# Mutating a minibinder against the damage-inducible protein DinB

A helical lysine stood out at the binding site on DinB, a damage-inducible protein from the Bacteroidota/Chlorobiota group. In the starting model, it hydrogen-bonded to separate parts of an 87-residue minibinder, with nonpolar target side chains close by.

Target sequence: MEKQLFIASRVREVLLNGHWIANTNYQEQLADISWEQAILKINNLNTIATLTYHINYYLKGLLAAFETGKLEINDKYSFDLPEITSKTDWDELRHDFIRNAERFADKIEQFDTEIFSQPFFDEKYGSYLRNMEGVIEHSYYHLGQIVLIKKIITQ

Starting binder: GKEDFSDMSAKEKVAFISELFGFNFTNPNILLPLNKKEAEEKFGSYTNQELMDKAVEAKKKYDSGELDTIEAGSIAQKIAYIIVKRQ

Predicted starting complex, target first:
């Protein structure tokens, strides 16, 4: 399988429709979360809304980088969730996340396979392959947090 | 008015597009993460002058908010790719 197809399928698995690795995905876990549940703070944990925003920050930032040639992601802003005060606010974030997950996977699927061995914008960031694997790994890391929080909230 | 781009090399055209949007397409490896088939289908039949005109029109839509950064980048990147490929 070509790398772009394999990586795109891994992104779709974690974000949208897969069950093989984690027995779930982001779309499934977020689908039935109310806005009150999304902002519910458990001890010192990030909320579900904050974690959704955090992953979406990187999806949007990487999409922009792929389309513009400029990598402008800054980790210090990745948790800066705008205040959620309504169902509409949460629905918009969730919809934006799913849309960006779809666009991100679709974009990767169209990559020339030769890109994966190339420097990710700058040699200090490693290869495209390393960074795309990182997106998948980072997404699973936070999916585990969301699943745990959701189990706590719904008991 | 309409600009005449006929005196620009392919490299100069790509630099113009990059500067126009505040994007960066001057490194050829940055053009690898695009749908080459879609770029050819949508833009491959236009002259380089027509492509530059389309980039300027897309910039107007980007400035007005009709296109977001990802959408504007997609158009600009594909145009830059076609211009570079023809060189």
């Amino acid at each position: 399988m070509e790398k772009q197809l394999f990586i795109a399928s891994r992104v779709r698995e974690v974000l949208l429709n897969g069950h093989w690795i984690a027995n779930t995905n982001y779309q499934e876990q977020l689908a039935d979360i109310s806005w009150e549940q999304a902002i519910l703070k458990i001890n010192n944990l990030n909320t579900i809304a904050t974690l959704t925003y955090h992953i979406n920050y990187y999806l949007k930032g990487l999409l922009a980088a792929f389309e513009t040639g400029k990598l402008e992601i800054n980790d210090k802003y990745s948790f800066d969730l705008p205040e959620i005060t309504s169902k509409t606010d949460w629905d918009e974030l969730r919809h934006d996340f799913i849309r960006n997950a779809e666009r991100f996977a679709d974009k990767i699927e169209q990559f020339d396979t030769e890109i994966f061995s190339q420097p990710f914008f700058d040699e200090k960031y490693g290869s495209y392959l390393r960074n795309m694997e990182g997106v998948i790994e980072h997404s699973y890391y936070h999916l585990g947090q969301i699943v745990l929080i959701k189990k706590i909230i719904t008991q | 008015g309409k600009e005449d781009f006929s005196d620009m090399s392919a490299k100069e055209k790509v630099a113009f597009i990059s500067e126009l949007f505040g994007f960066n397409f001057t490194n050829p490896n940055i053009l690898l993460p695009l749908n080459k088939k879609e770029a050819e289908e949508k833009f491959g039949s236009y002259t380089n002058q027509e492509l530059m005109d389309k980039a300027v029109e897309a910039k107007k839509k980007y400035d007005s908010g009709e296109l977001d950064t990802i959408e504007a980048g997609s158009i600009a990147q594909k145009i830059a790719y076609i211009i570079v490929k023809r060189q």

All structures and outcomes were computed rather than measured, with each change judged by its predicted effect on the interface.

The lysine, target K107, bonded to the backbone of binder P33 and to binder Q77. The binder's loop from G22 to F25 lay along target T68 and K70, while I70 in its fifth helix rested on target L63, A64 and R103. Every mutation below was made in the binder, and each design was built on and compared with the running best.

## Design 1

L32->I/P33->D/I70->F was strongly disfavored by the calculation. In the binder's second helix, D33 kept the backbone bond to target K107 and the contact with F111 but left I115, and I32 made no lasting contact. The bulkier F70 touched target E67 instead of A64. The binder shifted, and its K36 lost a salt bridge to target D112. A carboxylate beside nonpolar residues may have contributed, although no mutation was tested alone.

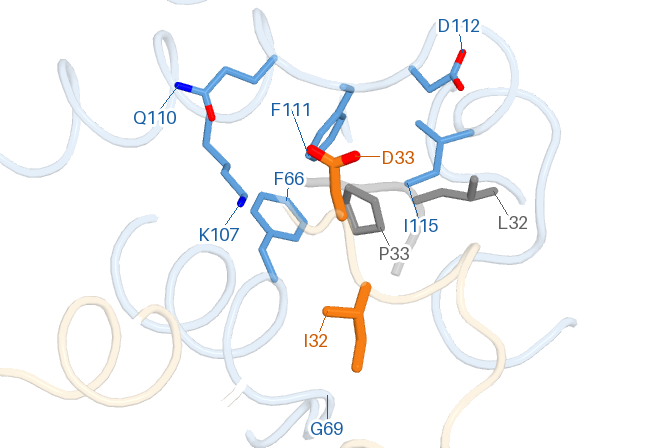
P33->D and L32->I near target K107, F111 and I115, with old side chains gray, new ones orange and target residues blue. These views use one predicted model apiece and draw its polar contacts as dashes; the discussion ignores those that don't recur across predictions.

## Design 2

F23->A/L32->M/D68->E brought a large predicted loss. Binder F23 had rested on target T68, whereas L32 and D68 had only grazed target I115 and R103, respectively. Removing the aromatic ring was a plausible cause, but the variant could not be placed reliably enough to tell.

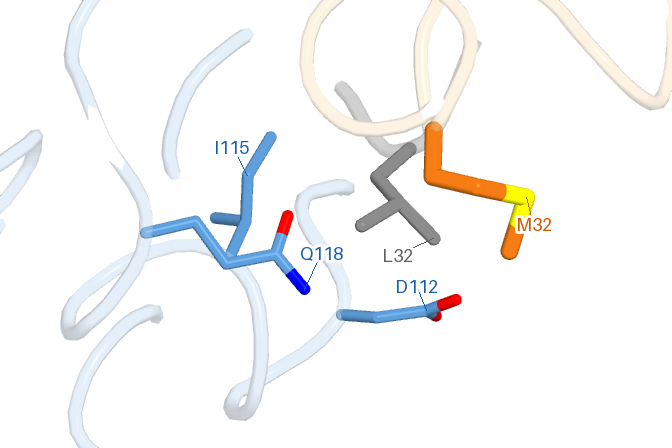
L32->M beside target D112, I115 and Q118.

## Design 3

The calculation strongly disfavored F25->Q/N29->L/I70->T and found no dependable binding arrangement. Polar residues replaced binder F25, which had covered target T68, and I70, which had lain against target L63, A64 and R103. Either change could have weakened nonpolar packing. N29 had made only a glancing contact with target Q118.

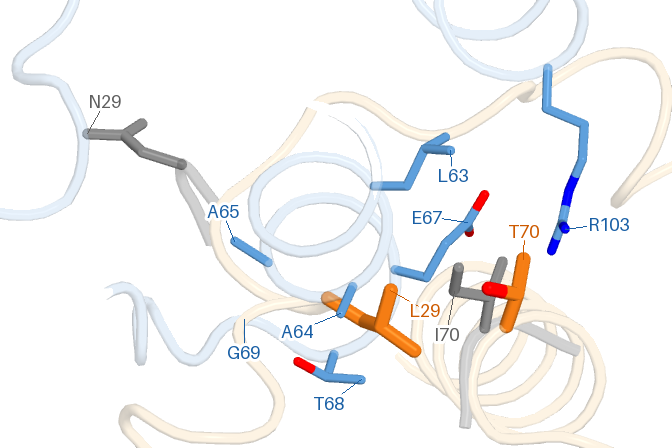
I70->T and N29->L, overlaid on the earlier pose, with target L63, A64, E67 and R103.

## Design 4

F23->V/L34->Q/Q77->D also gave a large predicted loss, with the binder's placement uncertain. Valine offered less surface to target T68, and loop residue L34 had been marginal to the interface. Binder Q77 had bonded to target K107 and the backbone of F66. Aspartate, shorter and unable to donate a side-chain hydrogen bond, was probably a poor substitute, especially beside the acidic target E67.

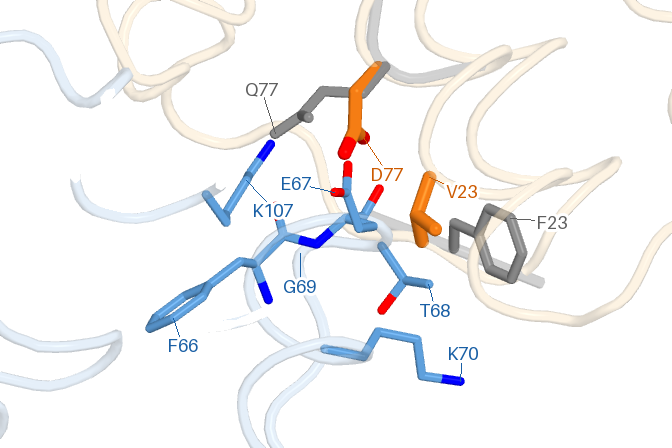
Q77->D and F23->V, overlaid on the earlier pose, near target F66, E67, T68 and K107.

## Design 5

N29->L/P33->M/N35->D was favored by the calculation and became the running best. Where asparagine had only brushed target Q118, L29 packed against both I115 and Q118. M33 preserved proline's contacts with target K107, F111 and I115 and also reached F66 and Y128. Binder L32, itself unchanged, settled on target D112 and E114 and formed a backbone-to-backbone hydrogen bond with D112.

D35 still touched target Q110 but no longer hydrogen-bonded to it, and the salt bridge from binder K36 disappeared. Broader nonpolar packing by the second helix probably outweighed these losses, though the mutations could not be credited separately.

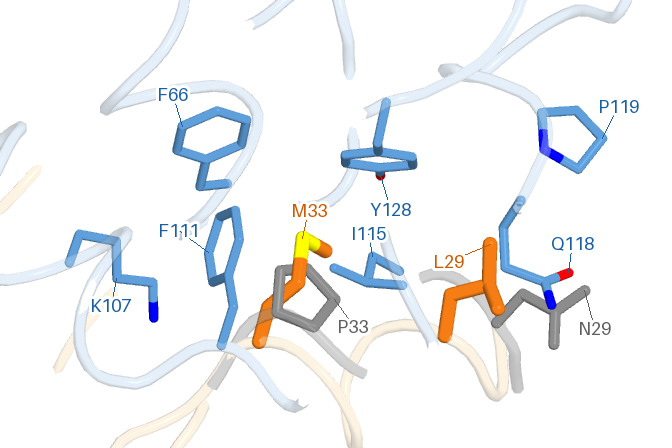
P33->M and N29->L against target F66, F111, I115, Q118 and Y128.

## Design 6

A large predicted loss followed L29->H/L32->N/S74->K. H29 retained leucine's contacts and added a hydrogen bond to target Q118, and K74, in the fifth helix, leaned on target E67. However, N32 lost hold of target D112, E114 and I115, and binder Q77 no longer bonded to target K107. New contacts, including binder I30 on target G69 and F121, apparently did not compensate.

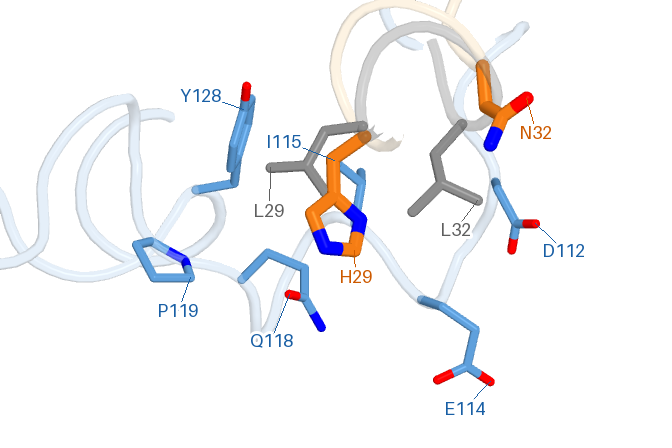
L29->H and L32->N near target D112, E114, I115 and Q118.

## Design 7

D35->E/D68->G/Q77->I was heavily disfavored by the calculation. No trustworthy complex emerged, so the effect of lengthening binder D35 beside target Q110 was unclear. Glycine could not keep the salt bridge that binder D68 made with target R103 in the running best. Nor could isoleucine reproduce the hydrogen bonds from Q77 to target F66 and K107.

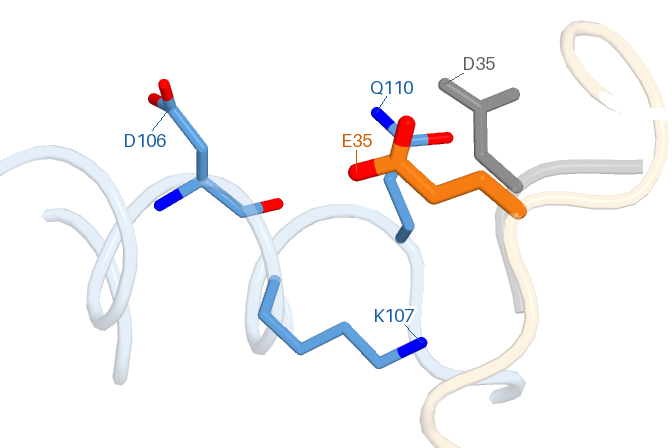
D35->E, overlaid on the earlier pose, near target D106, K107 and Q110.

## Design 8

For M33->R/D35->Q/D68->N, the predicted loss was large and the binding geometry unresolved. Arginine introduced a positive charge where methionine had lain among nonpolar target residues and near K107, a likely mismatch. The other mutations removed negative charges from the binder, one beside target Q110 and one paired with target R103.

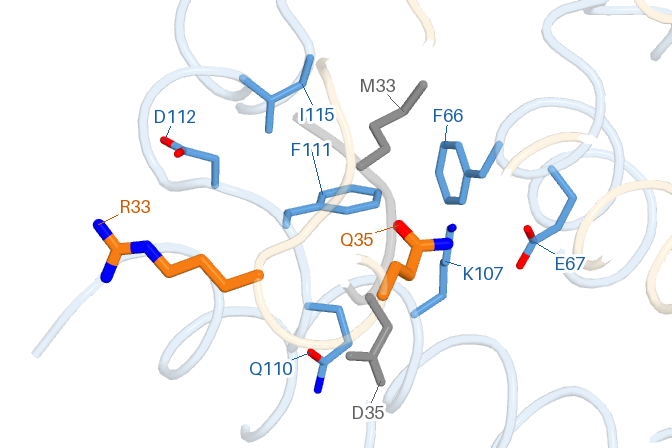
M33->R and D35->Q, overlaid on the earlier pose, near target F66, K107, Q110, F111 and I115.

## Design 9

L32->Y/D35->K/S74->H was disfavored by the calculation. Y32 stayed bonded to the backbone of target D112 but left E114 and I115, and binder L29 also slipped off I115. Meanwhile, the K35 backbone bonded to target Q110, H74 bonded to target E67, and binder K36 regained its salt bridge. The result suggested that covering I115 mattered more than these polar additions.

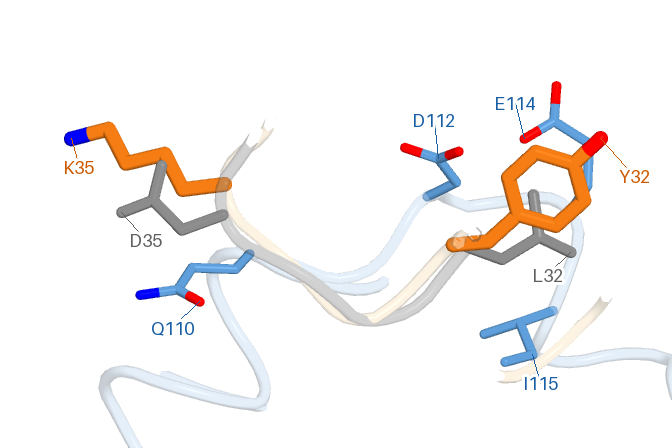
L32->Y and D35->K beside target Q110, D112, E114 and I115.

## Design 10

G22->T/L32->F/S74->T produced a large predicted loss and no credible placement. The backbone of binder G22 had bonded to target K70, and threonine may have restricted a loop shape that glycine allowed. The other mutations enlarged L32, which had packed on target D112, E114 and I115, and added a branch to S74, at the edge of target E67. Their shares of the loss were unknown.

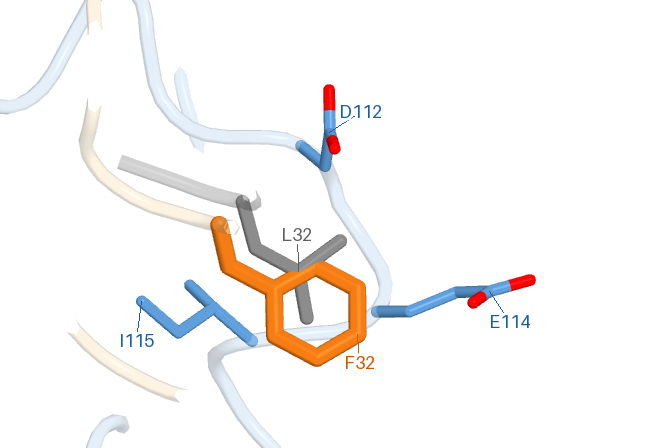
L32->F near target D112, E114 and I115.

## Design 11

With F25->I/L29->I/L32->F, the calculation returned a clear loss. F32 kept all of leucine's contacts, and I29 added target Y128 to I115 and Q118. In contrast, I25 only skimmed target E67 and T68, and binder Q77 lost its bond to target K107. The weakness thus appeared to lie outside the second helix.

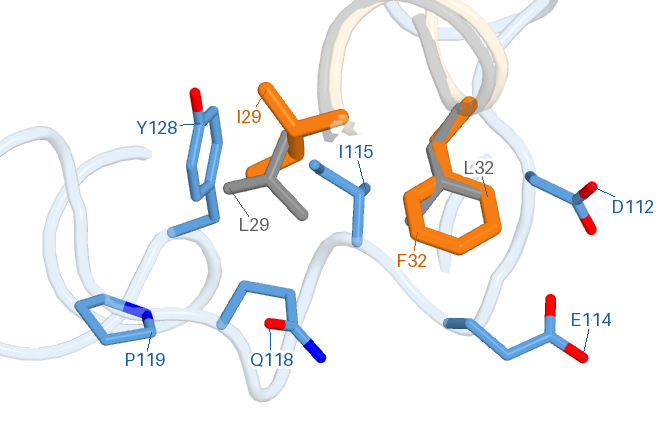
L32->F and L29->I against target D112, E114, I115, Q118 and Y128.

## Design 12

L34->A/Y62->F/A80->V gave a large predicted gain and became the running best, adding to the mutations of design 5. The contacts at these positions did not explain it. A34, like leucine, only grazed target K107 and Q110. Position 62 in the fourth helix and position 80 in the fifth had no persistent target contact before or after. Better packing within the binder was one untested possibility.

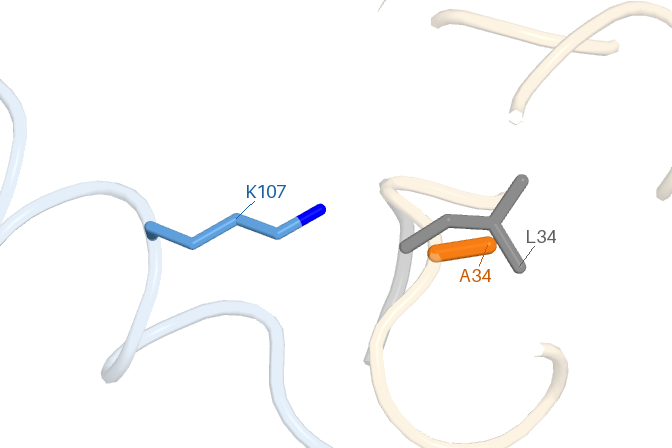
L34->A near target K107.

## Design 13

The calculation disfavored L29->N/L32->K/Q77->K. N29 still touched target I115 and Q118, while K32 kept its backbone bond to target D112 but left E114. K77 remained bonded to the target F66 backbone and formed a salt bridge with E67. However, it put a positive charge near target K107, to which glutamine had hydrogen-bonded. That repulsion, along with the loss of both leucines, may have outweighed new polar contacts from binder D35 and K36.

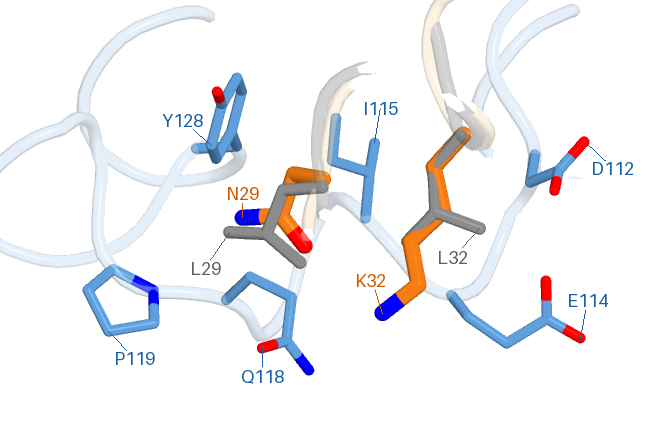
L32->K and L29->N near target D112, E114, I115 and Q118.

## Design 14

F23->I/F25->Y/I70->V led to a large predicted loss. I23 stayed on target T68, but Y25 moved off it, and the backbone bond between binder N24 and T68 was lost. The smaller V70 exchanged target A64 for E67 while keeping L63 and R103. Loosening of the binder loop offered a likely explanation, and a salt bridge gained between binder D68 and target R103 did not offset the losses.

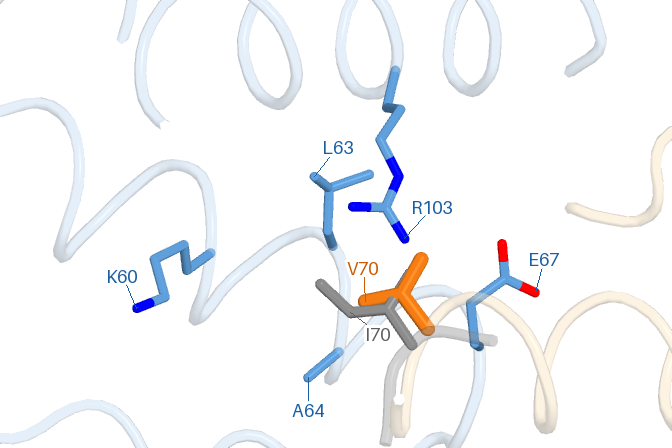
I70->V among target L63, A64, E67 and R103.

## Design 15

F23->N/I70->Q/G73->Y was strongly disfavored by the calculation, which left the binder's position in doubt. Polar amides replaced the nonpolar side chains that had covered target T68 and the patch around L63 and A64. Tyrosine also added bulk to the fifth helix where glycine had passed close to target E67 and T68, possibly crowding the interface.

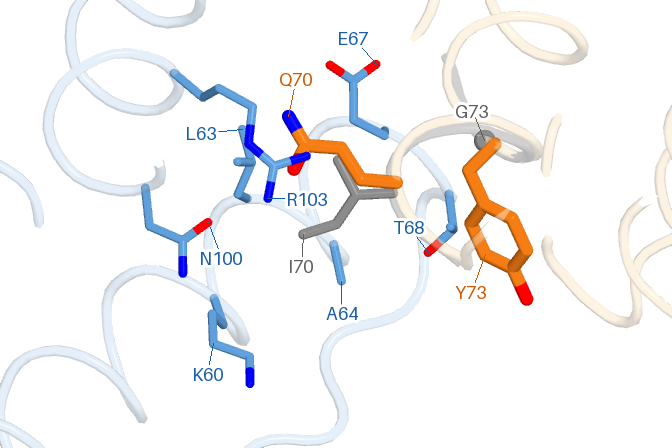
I70->Q and G73->Y, overlaid on the earlier pose, near target L63, A64, E67, T68 and R103.

## Design 16

The predicted loss from F23->Y/F25->H/M33->I was large. Y23 and H25 both still rested on target T68, although with more polar rings. I33 kept methionine's contacts with target F66, K107, F111 and I115 but no longer reached Y128, and binder Q77 lost its bond to the target E67 backbone. These modest changes did not readily account for the size of the loss.

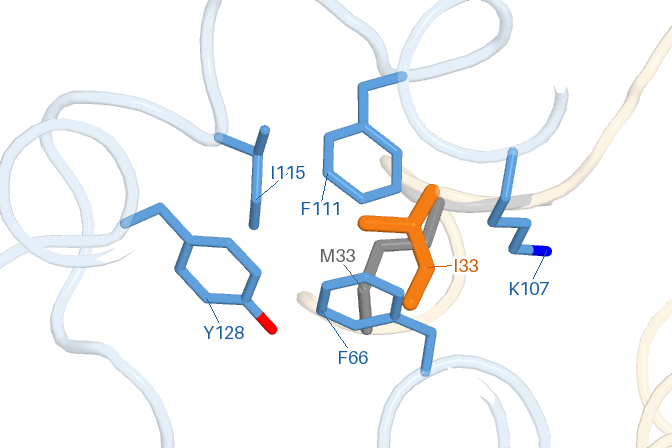
M33->I among target F66, K107, F111, I115 and Y128.

## Design 17

E19->D/M33->I/T47->S left the prediction essentially unchanged, and the running best was retained. Binder positions 19 and 47 made no lasting target contact with either residue. As in design 16, I33 fell short of target Y128, and binder Q77 lost its bond to the target E67 backbone. Those contacts therefore seemed dispensable, pointing to the mutations at F23 and F25 as the likelier cause of the earlier loss.

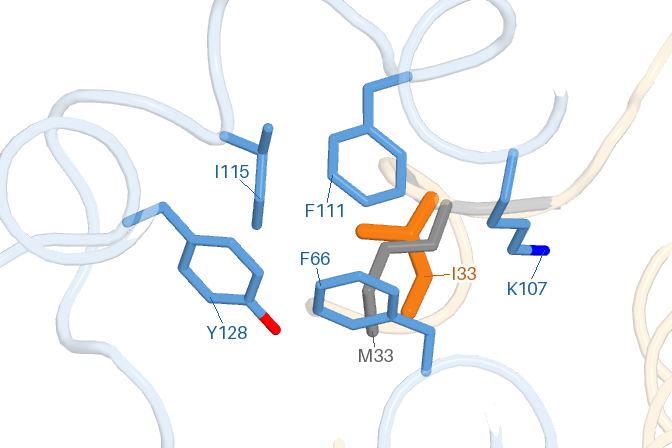
M33->I with target F66, K107, F111, I115 and Y128.

## Design 18

F23->Y/N24->R/M33->K resulted in a large predicted loss. None of the new residues held a stable target contact: Y23 and R24 left target T68, and K33 left the nonpolar patch around F111. Binder L29 and I70 also lost target I115 and R103, respectively. As with arginine in design 8, a positive charge at position 33 seemed ill suited to that patch, although the loop mutations may have contributed.

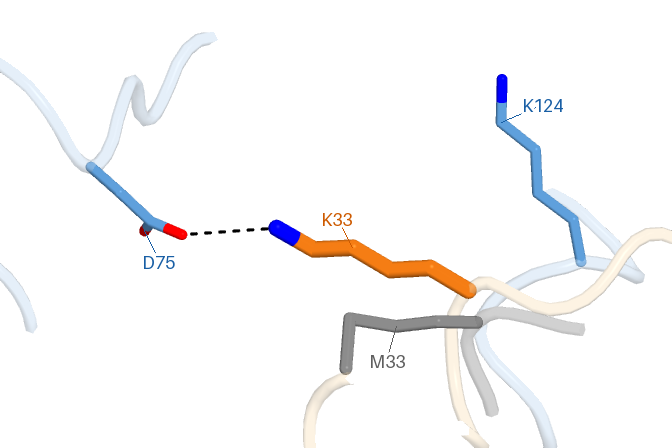
M33->K, with the old binder overlaid on the new pose, near target D75 and K124.

## What the predictions favored

Design 12 was the best overall, carrying N29->L/P33->M/L34->A/N35->D/Y62->F/A80->V. Its interface was modelled with confidence and represented a large predicted gain over the start.

Final binder: GKEDFSDMSAKEKVAFISELFGFNFTNPLILLMADKKEAEEKFGSYTNQELMDKAVEAKKKFDSGELDTIEAGSIAQKIVYIIVKRQ

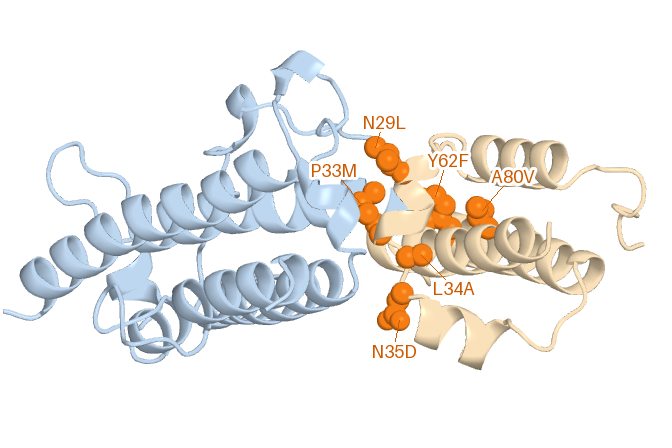
The final complex, with the target pale blue, the binder pale orange and side chains that differ from the start shown as orange spheres.

Because mutations came in groups, the preferences at individual positions remained inferences. In the binder's second helix, the predictions favored nonpolar side chains: methionine or isoleucine at 33 against target F66, F111 and I115, and leucines at 29 and 32 covering I115. Backbone hydrogen bonds from binder 32 to target D112 and from 33 to K107 accompanied this packing.

In the binder loop, they favored G22 and phenylalanines at 23 and 25, with the N24 backbone bonded to target T68. In the fifth helix, they favored I70 on target L63, A64 and R103, and a neutral Q77 linking K107 to the backbone of F66. Binder E71 also paired with target R99 in the final model, but was never varied. A34, F62 and V80 were favored as a set despite making little or no target contact.

The predictions argued against charged residues at binder 33 or 77, against replacing the loop phenylalanines even with other aromatics, and against trading nonpolar packing for extra hydrogen bonds or salt bridges at the edge of the site.